Target, a beta/gamma crystallin from Burkholderiales: MYIHRALLCAALLASSSYAADTYVSKDEFDRIIATPFKVTNIKSGLVVEIHLKADGYATASQGYNDVGPWRRQGDNGYCVRWNKRRLEDRCVSFVKQDGKYAVTEPNGEVAWWLESAQ

Starting design, an 88-residue minibinder: MISKLTYYISKGKDYYIVSAEYEKEETVEEEVPLSSSEEEIVAVMFALFMYFRRLGGSKFVVSLNVDASAKYDKDDLMAMLVDALEEN

Predicted starting complex, target first:
Amino acid sequence: MYIHRALLCAALLASSSYAADTYVSKDEFDRIIATPFKVTNIKSGLVVEIHLKADGYATASQGYNDVGPWRRQGDNGYCVRWNKRRLEDRCVSFVKQDGKYAVTEPNGEVAWWLESAQ
Amino acid sequence: MISKLTYYISKGKDYYIVSAEYEKEETVEEEVPLSSSEEEIVAVMFALFMYFRRLGGSKFVVSLNVDASAKYDKDDLMAMLVDALEEN
């Protein structure tokens, strides 16, 4: 939830807005993406499993199926051009927020929780 | 806890049936005209998702089964649903 414009409420001052506290390290990123991982949409609760495969293709699974080429984006993110959903690259970064792993959208919004980072 | 929400789309004589089954505990369904567009089908699926979310589910894995006689592509409907759920 975003509360930065809602200064009609006191919550803004409590460092209001959800901030991504830090980006994950390269080692953390590499560990997380080494196997399939699940993300949960913060707004809806939809869960998707993503696998960034060594052959250069990413897959989405667990009901929703998609595939597309992927590449690294810096030390802590990736871009995928999903075949079914988009014609353009979708780029994300992995972050930590409030002690939890999460994923940002290109606009900086933290939109998904990373469910498991074994 | 991650809950499973399974959609089924089947074709009857005069309408399609769009149903959603929550964890094999509850099933809700809607009849839609045979003329319905993909967008209209996805809107029904979205409403069913929100229904079960309001009942207390917080995290959902979804799946979709489309009867062979129905005119809709499973992967296209699911992609549209995922897009809608990202936007609310």
């Amino acid at each position: 939830m975003y509360i930065h414009r809602a200064l009609l409420c006191a919550a803004l001052l409590a460092s209001s807005s959800y901030a991504a506290d830090t980006y994950v390290s390269k080692d953390e990123f590499d560990r997380i993406i080494a196997t399939p991982f699940k993300v949960t949409n913060i707004k809806s609760g939809l869960v998707v499993e993503i696998h960034l495969k060594a052959d250069g293709y990413a897959t989405a699974s667990q009901g929703y199926n998609d595939v597309g080429p992927w590449r690294r984006q810096g030390d802590n993110g990736y871009c995928v051009r999903w075949n079914k959903r988009r014609l353009e690259d979708r780029c994300v970064s992995f972050v930590k927020q409030d002690g939890k792993y999460a994923v940002t959208e290109p606009n900086g919004e933290v939109a998904w929780w990373l469910e498991s980072a074994q | 806890m991650i809950s499973k929400l399974t959609y089924y789309i089947s074709k009857g004589k005069d309408y399609y049936i769009v149903s959603a089954e929550y964890e094999k505990e509850e099933t809700v369904e809607e009849e839609v005209p045979l003329s319905s567009s993909e967008e209209e089908i996805v809107a029904v699926m979205f409403a069913l998702f929100m229904y079960f979310r309001r009942l207390g589910g917080s995290k959902f894995v979804v799946s979709l089964n489309v009867d062979a006689s129905a005119k809709y592509d499973k992967d296209d409907l699911m992609a549209m649903l995922v897009d809608a759920l990202e936007e609310n």

The site centred on target residues K43 to V47, where a loop runs into a strand. The backbone of binder F60, in strand 4, paired with target G45 and V47, while binder helix 1 covered target K43 and S44. Binder helix 2 laid nonpolar side chains against target L46 and Y64, and acidic ones against target K84, R85 and R90. All structures and effects on binding reported here were computed, not measured. Below, residues belong to the binder unless marked as the target's.

Trial 1 combined F49H and R53F in helix 1 with V61T in strand 4, and predicted binding improved. F49 had rested against target S44, whereas H49 hydrogen-bonded to that residue's backbone. F53 gave up the arginine's hydrogen bond to the target K43 backbone but spread across target K43, S44 and G45, and M50 now reached target S44. T61 kept the valine's contacts with target V47 and Q62. A closer fit around the target loop may explain the gain, though no mutation was isolated. All three were carried forward.

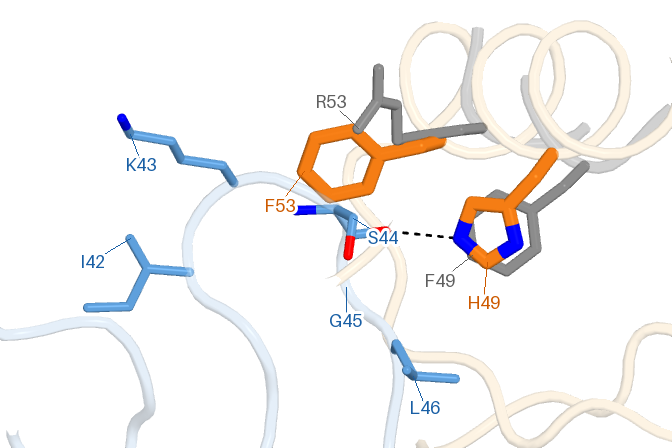
R53F and F49H beside target I42 to L46, with old side chains in gray, new ones in orange and target residues in blue. The close-ups each come from a single predicted structure, whose polar contacts are dashed; only those that persist from model to model count as bonds in the text.

Trial 2 made A79I and E86R in helix 2, which reduced predicted binding. I79 reached target K84, but D75 lost its salt bridge to that lysine. E86 had formed salt bridges with target R85 and R90, and the arginine put a positive charge beside them. Repulsion probably outweighed its new backbone hydrogen bond to target N41.

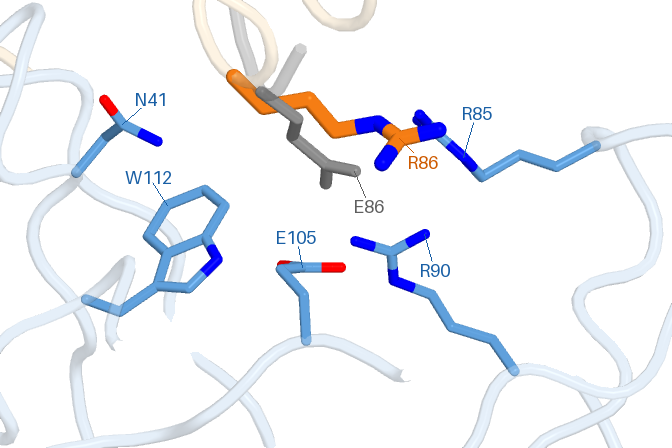
E86R with target N41, R85, R90, E105 and W112.

Trial 3, with D75R, D76V and E86R in helix 2, was predicted to destabilize the complex severely. No reliable pose emerged, so the new contacts are unknown. D76 had lacked a stable partner in the best design so far, but D75 and E86 had paired with basic target residues, making the charge reversals the likelier cause.

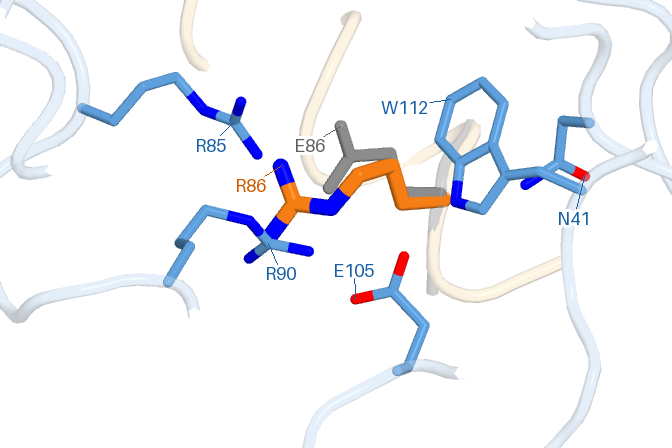
E86R, with the variant laid onto the earlier design's pose, near target N41, R85, R90, E105 and W112.

Trial 4 introduced D75N, D83L and L85A in helix 2, and predicted binding fell sharply. N75 still touched target K84 but could not form the salt bridge, and L83 lost the one to target R85. A85 no longer covered target S44 and L46 as the leucine had. Lost charge pairing and lost nonpolar contact may both have mattered.

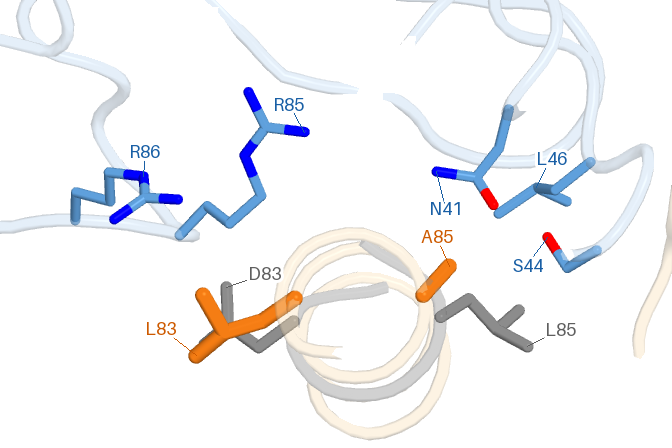
L85A and D83L with target residues N41, S44, L46, R85 and R86.

Trial 5 paired G12K in a loop with F60L in strand 4, leaving predicted binding essentially unchanged. Position 12 had no lasting target contact either way. L60 kept the backbone hydrogen bonds to target G45 and V47, which suggests that this pairing does not need an aromatic ring. Neither mutation was kept.

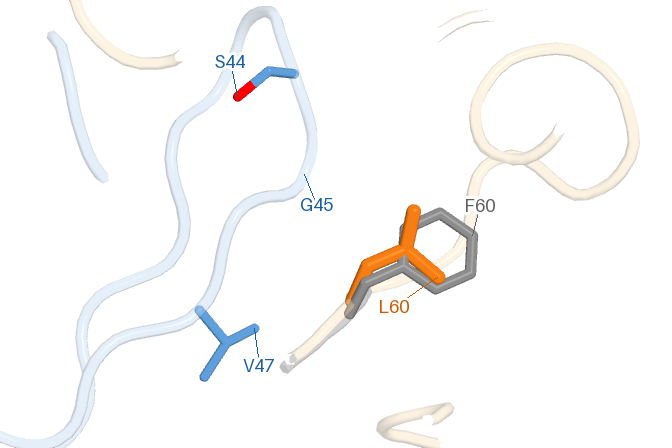
F60L beside target S44, G45 and V47.

Trial 6 tested M50Y in helix 1 with F60Y, a pair expected to reduce affinity. Y50 lost the methionine's contact with target S44. Y60 kept the strand pairing, touched target S44 to L46 and hydrogen-bonded to the target S44 backbone. However, H49 lost its own bond there and F53 left target G45, so the new contacts seem to have come at the expense of helix 1.

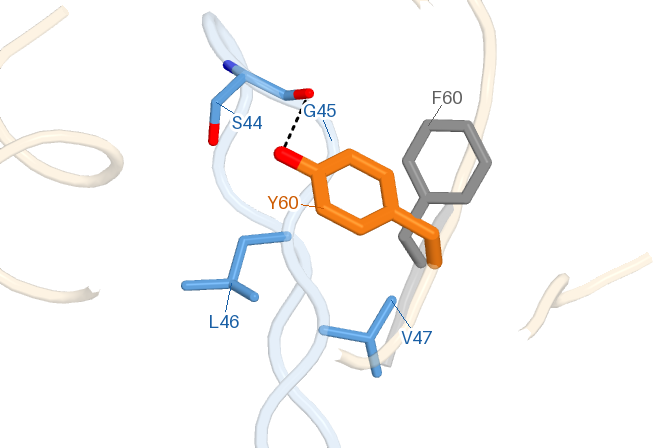
F60Y beside target S44, G45, L46 and V47.

In trial 7, F53S, A79L and E86F greatly reduced predicted binding. The small S53 only grazed the target loop that F53 had covered. L79 reached target K84, and F86 lay against target L46, V48, Y64, R85 and W112, but the salt bridges from positions 75 and 86 disappeared. The added nonpolar contact apparently could not repay these losses.

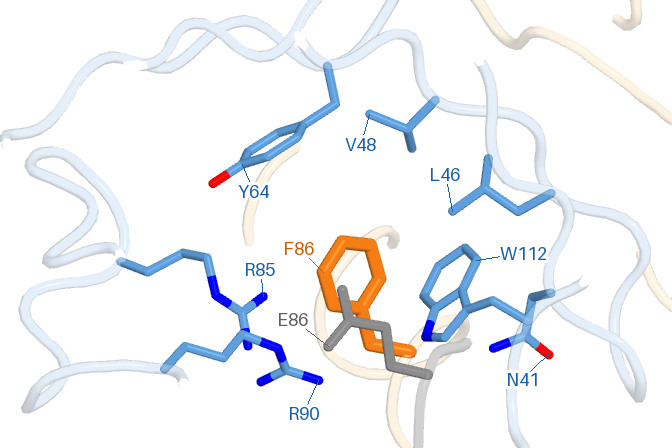
E86F among target N41, L46, V48, Y64, R85, R90 and W112.

Trial 8 brought together I2L near the N terminus and M78L and E86M in helix 2, with a large drop in predicted binding. L2 and L78 preserved the contacts with target V47 and Y64, respectively. M86 touched target R85 and W112 but had no charge to pair with the target arginines, which is the most plausible cost.

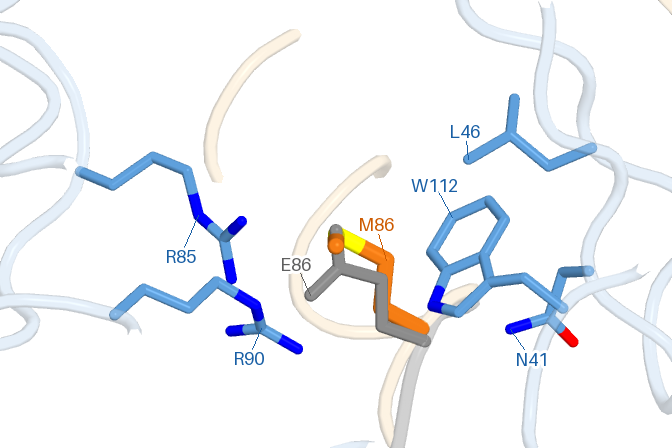
E86M with target N41, L46, R85, R90 and W112.

Trial 9, E86N with N88D at the C terminus, was predicted to destabilize the complex strongly. Position 88 only brushed target K43 before and after. N86 hydrogen-bonded to target W112 but lost the salt bridges to target R85 and R90, suggesting that a neutral polar group is a poor substitute for the carboxylate.

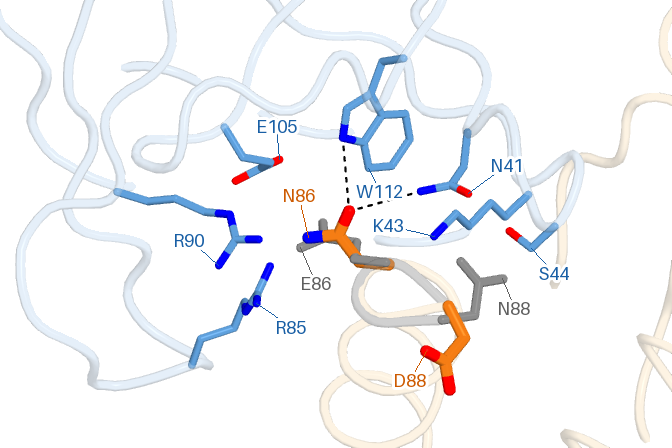
E86N and N88D with target N41, K43, S44, R85, R90, E105 and W112.

Trial 10 made F52W in helix 1 and L81F in helix 2, and predicted binding improved. Neither position held a persistent target contact before or after, and V82 lost its contact with target L46, so the contacts do not explain the gain. The larger side chains might have adjusted packing within the binder. Both mutations were carried forward into the best design so far.

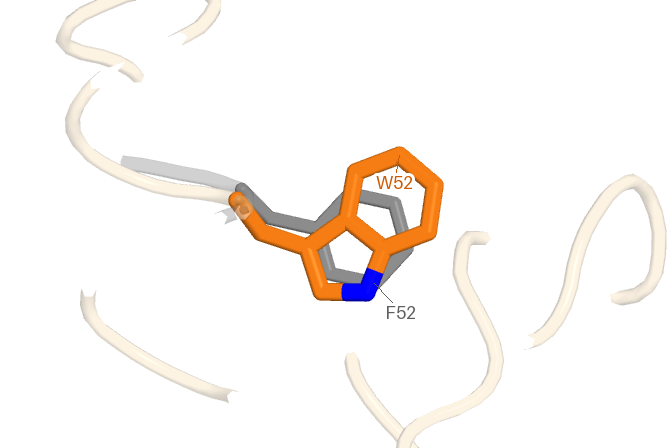
F52W, with no target residue close enough to be drawn.

With D75N and A79L in trial 11, predicted binding stayed about the same. N75 lost the salt bridge to target K84, while L79 reached target Y64, which the alanine had not. Gains and losses may have cancelled, or that salt bridge may contribute little. The mutations were not retained.

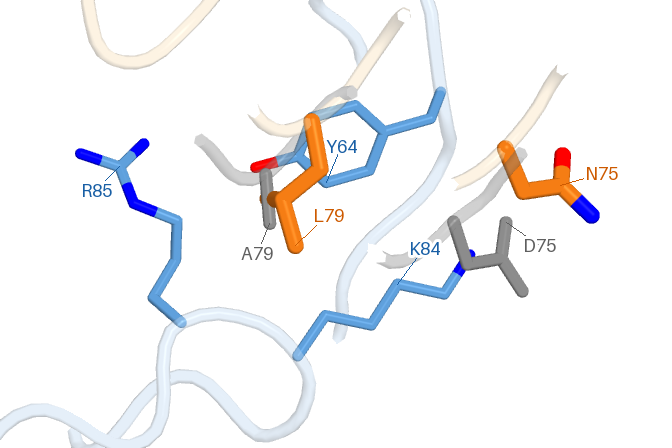
A79L and D75N near target Y64, K84 and R85.

Trial 12 combined F53I and F60Y and was expected to reduce affinity substantially. I53 barely reached target S44, where the phenylalanine had spanned target K43 to G45, and M50 also lost target S44. Y60 added contacts with target S44 to L46, but these apparently could not replace a flat ring at position 53.

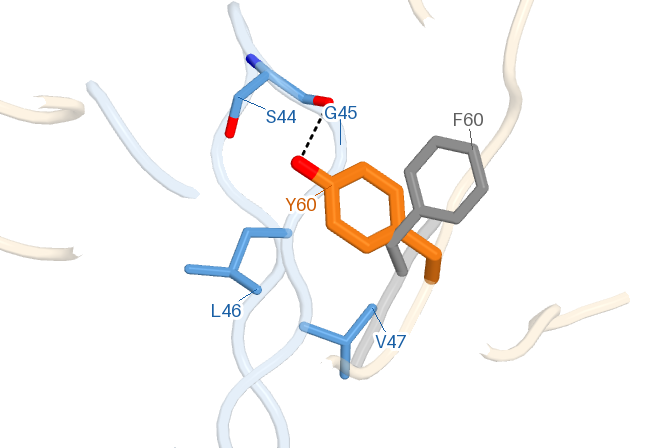
F60Y alongside target S44 to V47.

Trial 13 introduced V82E in helix 2 with N88D, and predicted binding was much reduced. The variant could not be placed on the target with confidence. V82 had rested on target Y64 and N88 on target K43. Burying a charge against the tyrosine could be costly, though no dependable structure supports that reading.

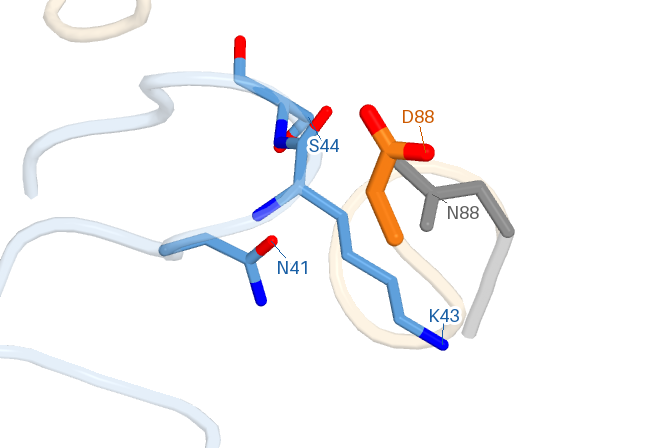
N88D, with the variant laid onto the earlier design's pose, near target N41, K43 and S44.

In trial 14, I2M, F60N and E86D were predicted to destabilize the complex. M2 still touched target V47, N60 kept the strand pairing and added hydrogen bonds to the target S44 and G45 backbone, and D86 still paired with target R85 and R90. The cost may lie nearby, where K59 no longer lay against target T40 and E115, and T61 left target V47.

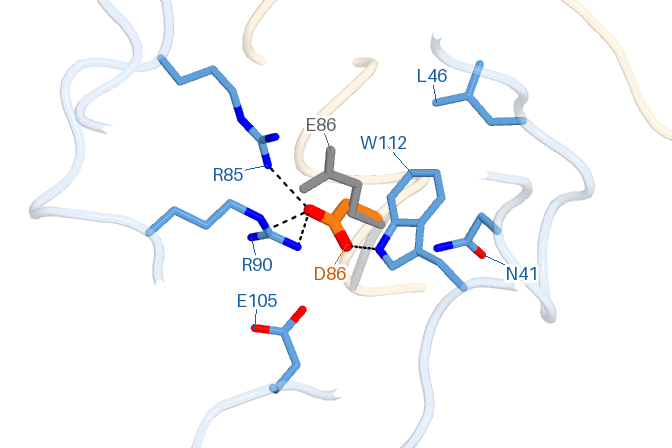
E86D with target N41, L46, R85, R90, E105 and W112.

Trial 15 tested the loop mutation S58Q with F60D and E86G, and predicted binding dropped steeply. Position 58 stayed at the fringe of the site, and D60 preserved the backbone pairing. Glycine removed the salt bridges of E86 and most of its contact with target W112, probably a major part of the loss.

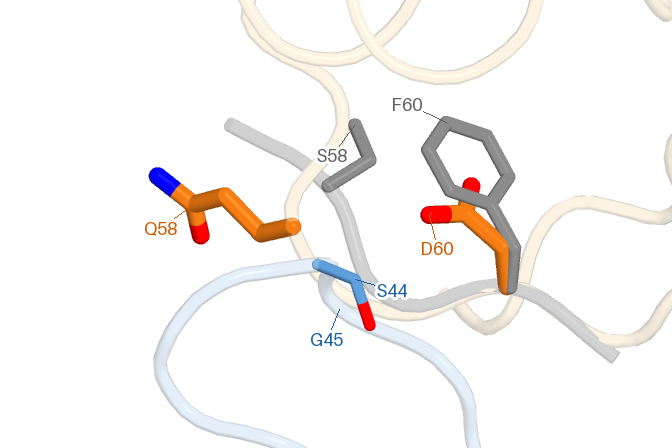
F60D and S58Q near target S44 and G45.

Trial 16 made F53A and E86K, which greatly reduced predicted binding. Neither new residue held on to the target, the binder shifted, and M50 and T61 lost their contacts too. Removing the ring from the target loop while bringing a positive charge toward the target arginines likely loosened both helices' hold.

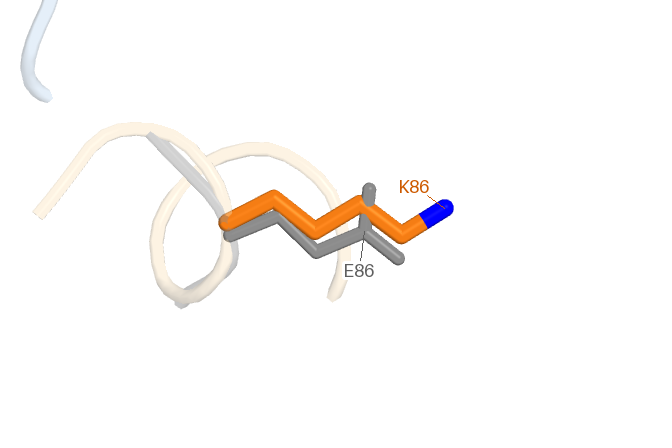
E86K, with the old binder laid onto the new pose and no target residue close enough to be drawn.

For trial 17, with F53I, L85N and N88D, the expected loss of affinity was large. I53 touched only target S44. N85 hydrogen-bonded to target N41 and S44 but set a polar amide against target L46, where leucine had been, and D88 stayed on target K43. Poorer nonpolar cover of this stretch is a reasonable explanation.

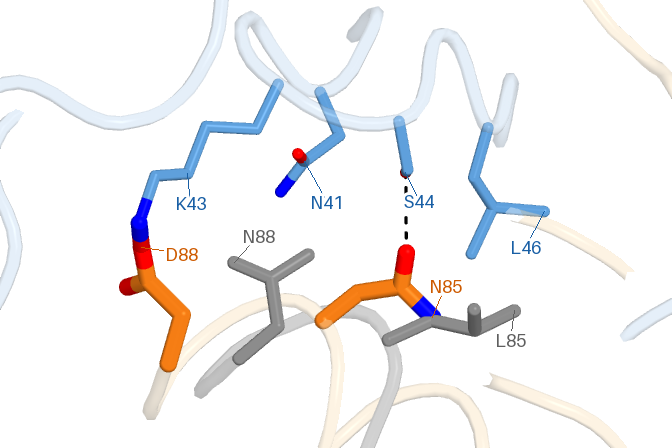
L85N and N88D with target N41, K43, S44 and L46.

Trial 18 combined S3A in strand 1 with F53R and F60Y, and predicted binding was reduced. Position 3 had no stable target contact, and Y60 kept the backbone pairing. The restored R53 hydrogen-bonded to the backbone of target I42 and K43 but lay against only target S44. Those bonds may be worth less than the ring's broader contact, although Y60 could share the blame.

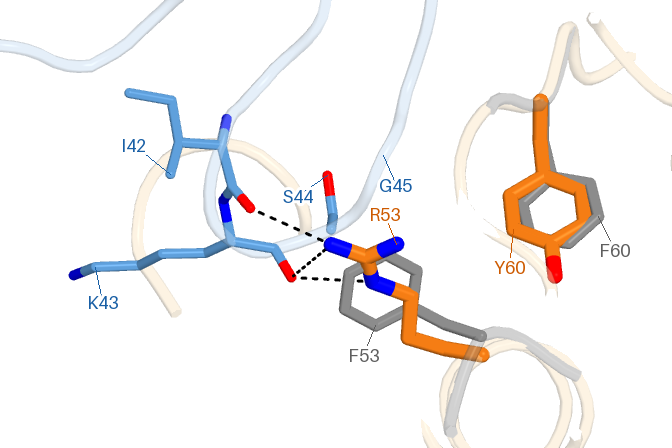
F53R and F60Y beside target I42, K43, S44 and G45.

Trial 19 joined F53R and F60Y to E87L in helix 2 and was predicted to destabilize the complex markedly. R53 and Y60 made the same contacts as in trial 18, and position 87 did not engage the target in either form. The contacts leave the larger loss unexplained.

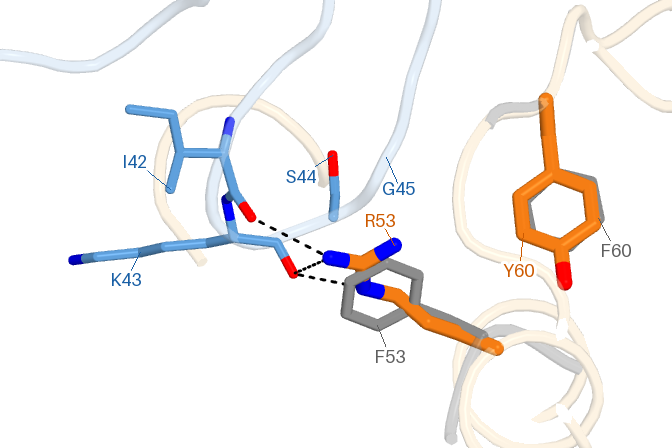
F53R and F60Y alongside target I42 to G45.

The best design overall came from trial 10. It carried F49H, F52W, R53F, V61T and L81F, and its predicted binding was greatly improved over the start, with a confidently modelled interface.

Final design: MISKLTYYISKGKDYYIVSAEYEKEETVEEEVPLSSSEEEIVAVMFALHMYWFRLGGSKFTVSLNVDASAKYDKDDLMAMFVDALEEN

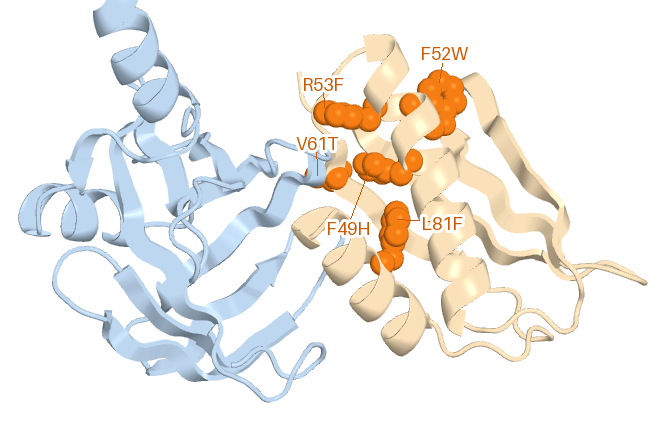
The whole final complex, with the target in pale blue, the binder in pale orange and side chains that differ from the start as orange spheres.

Against this target, the predictions favor a binder strand that pairs with target G45 and V47 through the backbone of position 60, with T61 and V62 resting on target V47 and L46, and K59 pairing with target E115. Phenylalanine or leucine suited position 60. Variants with tyrosine, asparagine or aspartate there fared worse, always alongside other mutations. Over target K43 to G45, the favored arrangement is an aromatic ring at 53, a hydrogen-bonding histidine at 49 and methionine at 50.

In helix 2, the predictions favor nonpolar side chains at 78, 82 and 85 against target Y64 and L46, and acids at 83 and 86 against the target arginines R85 and R90. The acid at 75 appeared more dispensable. Every variant that replaced E86 had reduced predicted binding, though none changed it alone. Larger aromatics at 52 and 81 helped as a pair without steadily touching the target. The changes to avoid, on these predictions, are positive or neutral residues facing the target arginines, loss of the ring at 53, a charge at 82, and a small or polar side chain at 85.